Reading a minibinder interface, one swap at a time

The target is a winged helix-turn-helix domain-containing protein from Micromonosporaceae, possibly just one domain of it: MTTSKTQKIIDDITAKIASGELKAGDRIPSAAEFRAQFGVSITVVRDAVNWLKATGVVKGVPGVGVFVAERAE

The starting design is an 89-residue minibinder: MTPEERRQKRRLMERLDRGVMLLYSVDGEPRLLSPALGRKIDRLFERYQRVSDQAPHMGVEELRRNVEEFRRKVDAFLREVEESARRAQ

Computed backbone of the complex, before any changes:
């Protein structure tokens, strides 16, 4: 279930990728940055990150972090 | 709170955040997380939330203990995930 706050995080990341502020291979912003910016619980951030991973916008590298994916579209 | 204490707490919060980024790296991956590991990662996210919420009310040493405990649990969890994935291969 995607809440409006979860969607705001998804939209923010998507917009930063589209503008070039976040480039392929960049680490996504920290949980603290998202929580401060949007006033949300870790559950909301977690949901947004999982949606971005599931749709291929970002990629989890086990034991390392989560990065903007190289894939087009 | 002194400038030095503020600086120390910021560094501890950065260590906390780096730990949660590691959780994100494996979260939501059914190929990596059995149901039991899924319950463990849920509890780790809950622990992050509690430490983060209470940090403004903690002294430096209390925060350090909580952050270090969280990071030890994250590291142990990631070793379990790695071991589980190897056995499945």
């Amino acid at each position: 279930m995607t809440t409006s706050k979860t969607q705001k995080i998804i939209d923010d990341i998507t917009a930063k990728i589209a503008s070039g502020e976040l480039k392929a291979g960049d680490r996504i912003p920290s949980a603290a940055e998202f929580r401060a910016q949007f006033g949300v619980s870790i559950t909301v951030v977690r949901d947004a990150v999982n949606w971005l991973k599931a749709t291929g916008v970002v990629k989890g590298v086990p034991g390392v972090g989560v990065f903007v994916a190289e894939r087009a579209e | 709170m002194t400038p030095e204490e503020r600086r120390q707490k910021r560094r501890l919060m950065e260590r906390l955040d780096r730990g949660v980024m590691l959780l994100y790296s494996v979260d939501g991956e059914p190929r990596l997380l059995s149901p039991a590991l899924g319950r463990k990662i849920d509890r780790l996210f809950e622990r992050y939330q509690r430490v983060s919420d209470q940090a403004p009310h903690m002294g430096v040493e209390e925060l350090r203990r909580n952050v270090e405990e969280f990071r030890r649990k994250v590291d142990a969890f990631l070793r379990e995930v790695e071991e589980s994935a190897r056995r499945a291969q």

The site spans the target's helices (including A31, A32, R35, I42, R46, N50 and K53), strands (G60, V61 and V64 to V66) and loops (I28 to S30, S41, P62 and G63). The binder faces it with helix 1, helix 2 and the loop between them. Each trial swaps binder residues in the template, meaning the best design so far, and is compared with it. All structures and outcomes here are computed, and none comes from an experiment.

What happens with L22T and S25D together in helix 1? Prediction: the pair is severely damaging. Leucine rests against the target's G63 and V64, whereas the shorter threonine finds no lasting partner. Aspartate keeps serine's hydrogen bond to the target's G63 backbone and also reaches V61. Lost nonpolar contact or a charge crowded against the backbone could be responsible.

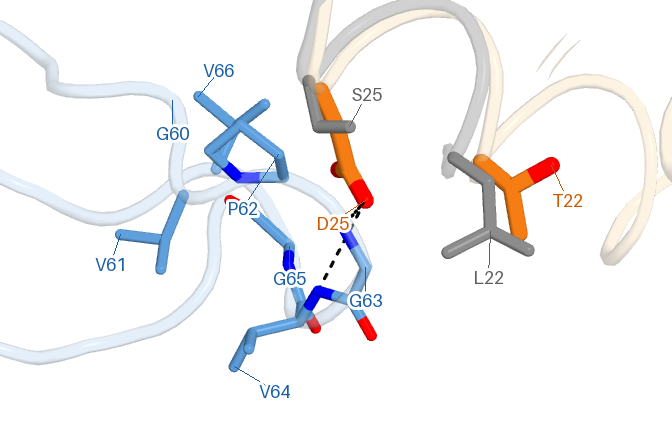
L22T and S25D beside target residues G60 to V66, with old side chains gray, new ones orange and the target blue. Only one of the repeated predictions is pictured each time, with dashes for its possible hydrogen bonds; the discussion ignores those that don't recur across predictions.

How does D42N in helix 2 fare? Prediction: it is tolerated, though not kept. The salt bridge to the target's R46 becomes a hydrogen bond, so a neutral polar partner seems sufficient here.

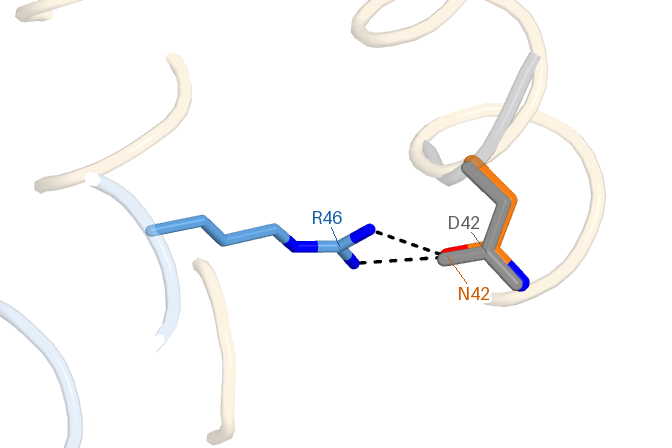
D42N beside the target's R46.

What about M21N in helix 1 with D53S in helix 2? Prediction: affinity is lower. Methionine lies against the target's I28, G65 and V66, but asparagine touches only S30. Serine gives up aspartate's salt bridge to the target's R35. Either loss could matter.

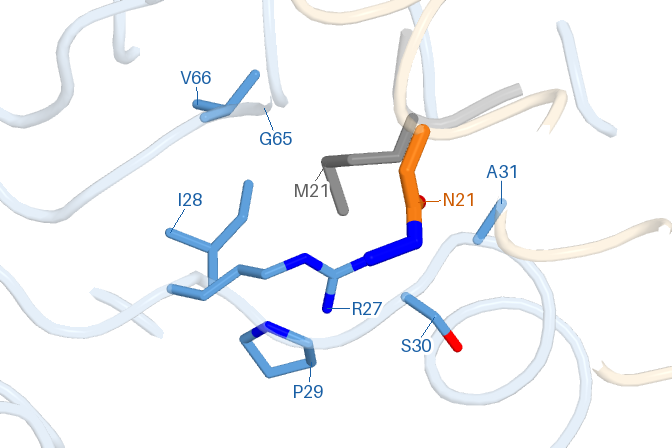
M21N among target residues R27 to A31, G65 and V66.

What follows from V26K in helix 1 and Y48W in helix 2? Prediction: the combination is highly damaging. In the template, valine touches the target's P62, while tyrosine hydrogen-bonds to R35 and leans on I42. The variant cannot be placed reliably, so its contacts are unknown. Added charge or bulk may interfere, but neither swap can be singled out.

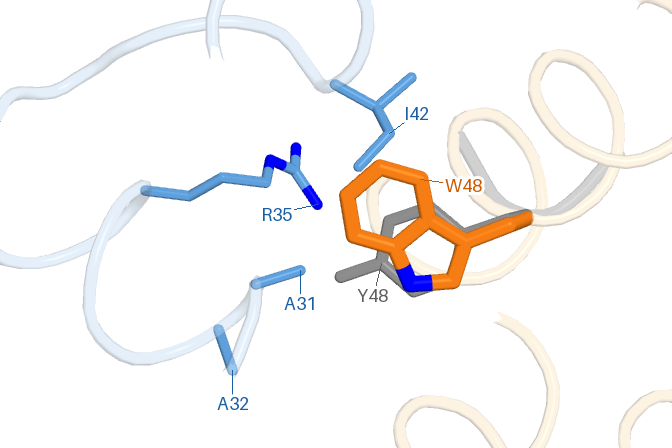
Y48W, laid onto the template's pose, near the target's A31, A32, R35 and I42.

How does the interface respond to L22Y in helix 1? Prediction: affinity is about the same. Tyrosine covers the target's G63 and V64 as leucine does, suggesting room for a ring but no reward for it.

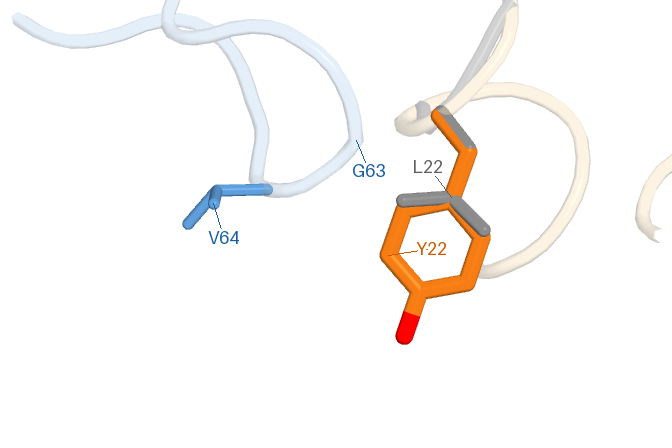
L22Y beside the target's G63 and V64.

What do S25H in helix 1 and D42E in helix 2 do together? Prediction: they are damaging. Glutamate preserves the salt bridge to the target's R46. Histidine reaches the target's G60 and V61 but loses serine's hydrogen bond to G63, and the binder's V26 comes away from P62. The ring may fit this turn poorly, although it is not tested alone.

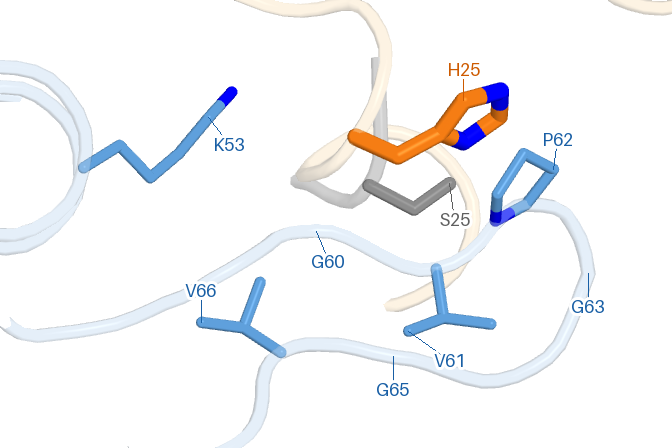
S25H near the target's G60 to G63, G65 and V66.

What comes of D17Q in helix 1? Prediction: the swap is tolerated. Aspartate touches the target's A32, and the longer glutamine adds contact with S30 and a hydrogen bond to the A32 backbone. These bring no clear benefit, perhaps because water satisfies such groups equally well.

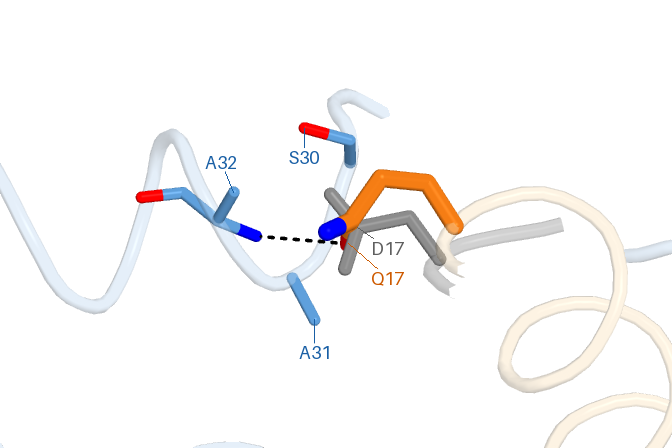
D17Q beside the target's S30, A31 and A32.

What if the loop takes D27S and helix 2 takes S52A? Prediction: affinity falls. Serine at 27 hydrogen-bonds to the target's R46 and N50 but cannot reproduce aspartate's salt bridge to R46. Alanine at 52 lacks the hydroxyl that bonded to the target's R35. Interactions with both arginines change, so the cost cannot be divided between them.

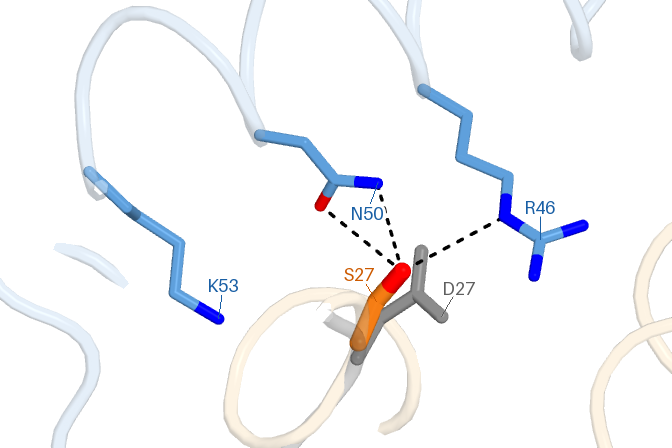
D27S with the target's R46, N50 and K53.

How do G28A and E29D behave in the loop? Prediction: the pair is tolerated. Alanine meets the target's N50, which glycine only grazes, while the shorter aspartate loses glutamate's salt bridge to the target's K53. That bridge may be dispensable, or the two effects may cancel.

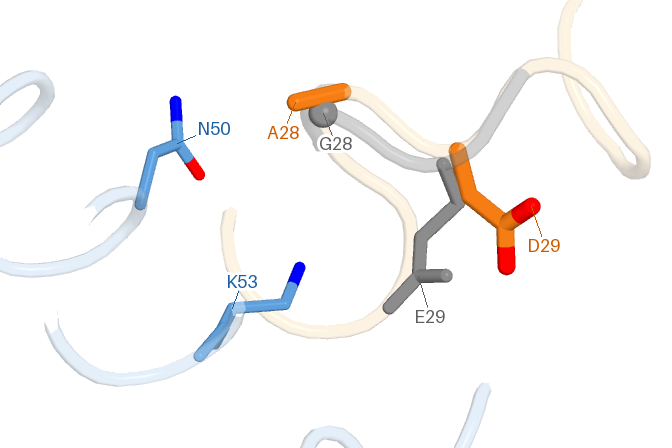
G28A and E29D near the target's N50 and K53.

What is the effect of I41S in helix 2? Prediction: affinity hardly changes. Both side chains only brush the target's R46, so this position probably contributes little to the interface.

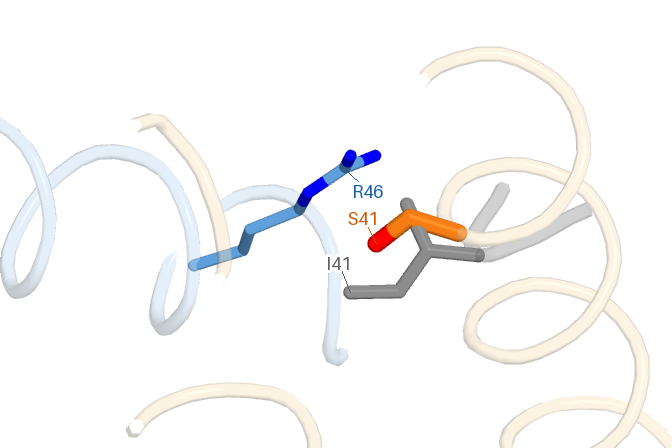
I41S near the target's R46.

What does D17N do in helix 1? Prediction: it is tolerated. Asparagine trades aspartate's simple contact with the target's A32 for a hydrogen bond to its backbone. As with glutamine, the charge at 17 appears optional.

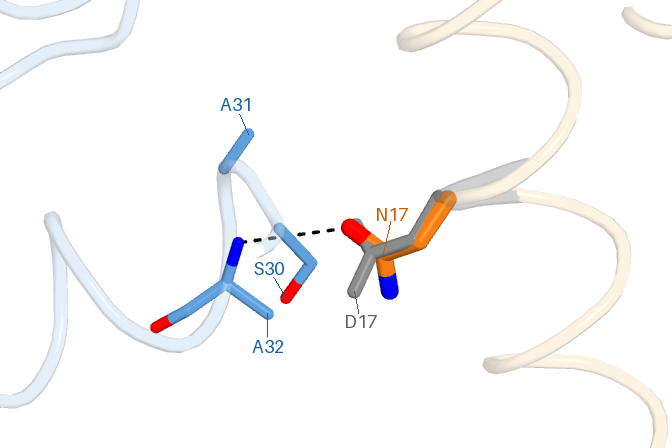
D17N beside the target's S30, A31 and A32.

And the same exchange in the loop, D27N? Prediction: this swap is damaging. Asparagine hydrogen-bonds to the target's R46 and N50 and keeps the backbone bond to K53, but the salt bridge to R46 is gone. With shape nearly unchanged, the missing charge is the likely cause. The same arginine can evidently spare the charge at binder position 42 more easily.

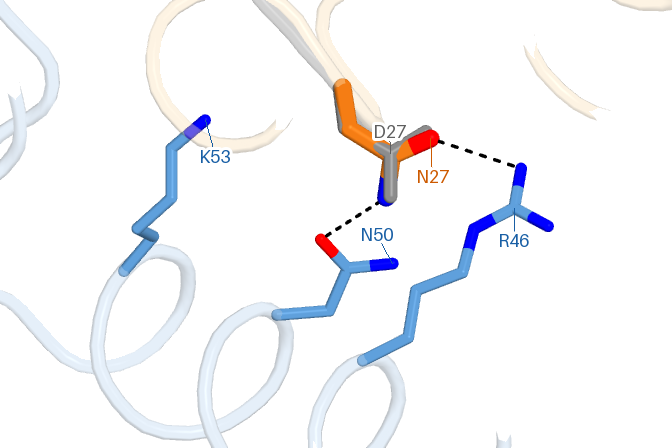
D27N with the target's R46, N50 and K53.

Where does Y24W in helix 1 lead? Prediction: it is advantageous, and the variant becomes the template. Tyrosine lies against the target's A31, R46 and V49. Tryptophan leaves R46 but extends to I28, S30, F34 and V45, keeping the backbone hydrogen bond to K53. Its broad ring plausibly buries more of this largely nonpolar patch.

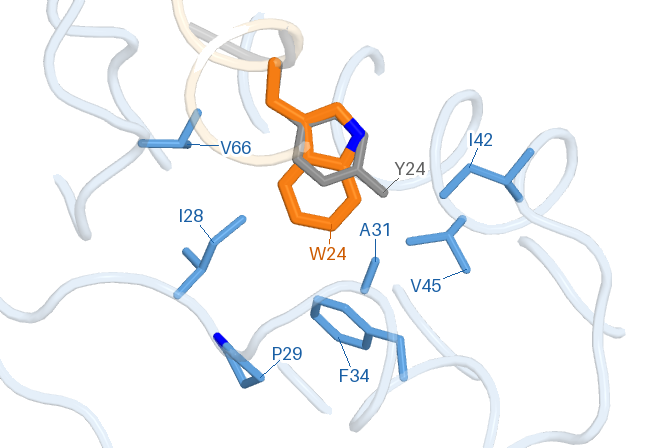
Y24W among the target's I28, A31, F34, I42 and V45.

On this template, what do D17N and M21D in helix 1 bring? Prediction: affinity stays roughly level. Asparagine remains against the target's A32 but leaves S30. Aspartate abandons methionine's contacts with the target's R27, I28, G65 and V66, instead touching S30 and hydrogen-bonding to the A31 backbone. That polar contact may offset the lost packing.

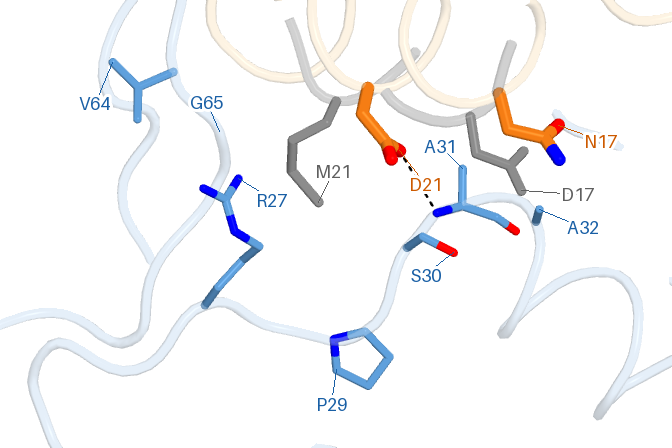
D17N and M21D near the target's R27, S30, A31, A32 and G65.

What results from S25F in helix 1 with D27Q in the loop? Prediction: affinity is much lower. Phenylalanine spreads along the target's G60 to G63 without serine's hydrogen bond to G63. Glutamine bonds to the backbone of the target's R46, losing the salt bridge and the bond to N50. The result fits earlier trials at both positions, without showing which swap costs more.

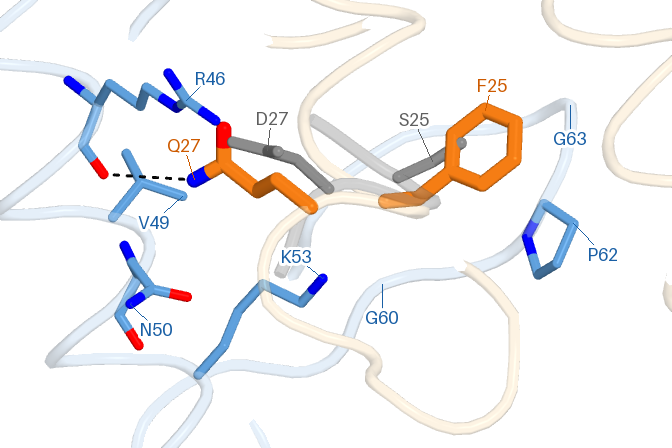
S25F and D27Q near the target's R46, N50, K53, P62 and G63.

How do W24L in helix 1 and D42N in helix 2 work out together? Prediction: the pair is advantageous, and both swaps enter the template. Leucine gives up tryptophan's broad patch, rests against the target's R46 and retains the backbone bond to K53. Asparagine again replaces a salt bridge to R46 with a hydrogen bond. Meanwhile, the binder's D17 gains hydrogen bonds to the target's S30 and the backbones of A31 and A32.

Helix 1 may settle differently around leucine, but the contacts do not fully explain the gain. D42N alone made little difference on the earlier template, which hints at a role for leucine without isolating it.

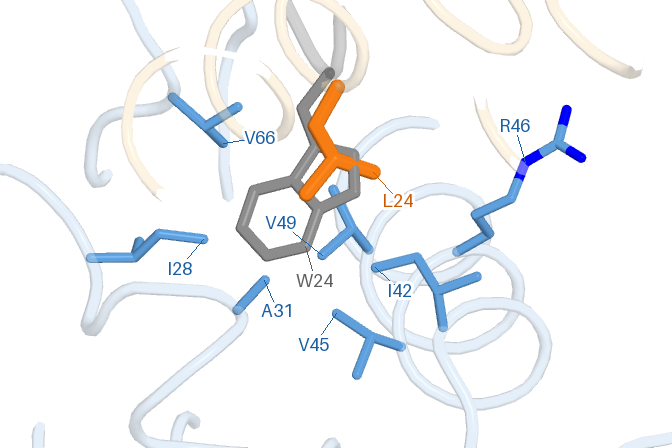
W24L among the target's I28, A31, I42, V45, R46 and V49.

What does M21D in helix 1 do by itself on this template? Prediction: it is tolerated, and the template stays. Methionine here touches the target's I28, S30 and A31. Aspartate keeps S30 and hydrogen-bonds to the A31 backbone, while the binder's D17 loses its hydrogen bonds to that stretch. One aspartate seems to take over from the other.

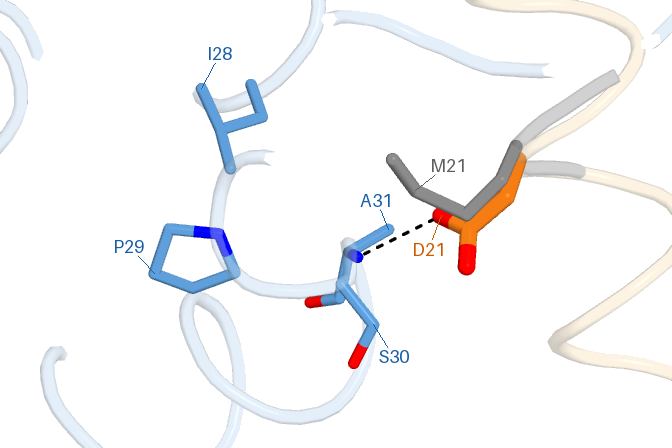
M21D beside the target's I28 to A31.

The best design overall differs from the start by Y24L and D42N. Its predicted affinity is much higher, and its interface is modelled with confidence: MTPEERRQKRRLMERLDRGVMLLLSVDGEPRLLSPALGRKINRLFERYQRVSDQAPHMGVEELRRNVEEFRRKVDAFLREVEESARRAQ

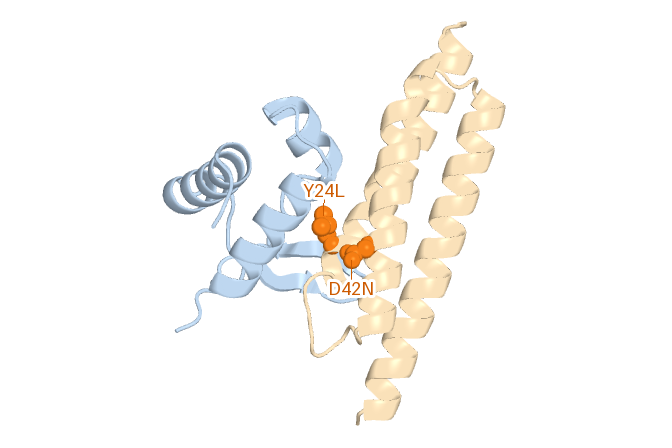
The final complex, with the target pale blue, the binder pale orange and side chains that differ from the start as orange spheres.

What does this target want from a binder? The predictions most clearly favor aspartate at binder position 27, pairing with the target's R46 and hydrogen-bonding to N50. At 24 they favor a hydrophobic side chain, with tryptophan ahead of tyrosine and leucine best when accompanied by N42. Size alone is therefore a poor guide.

Along the target's P62 to G65 turn, the favored binder keeps a small serine at 25 to bond with the backbone, leucine or tyrosine at 22, and valine at 26. In helix 2, the binder's Y48, S52 and D53 surround the target's R35. Support for keeping S25, V26 and these helix 2 residues comes only from paired swaps, and the binder's F45 and Q49, which cover the target's I42, remain untested. Binder positions 17, 21, 28, 29, 41 and 42 accept some variation.

The predictions argue against removing the charge at 27, putting bulk or charge at 25, and stripping away the polar partners of the target's R35. They also give little reason to add a hydrogen bond for its own sake.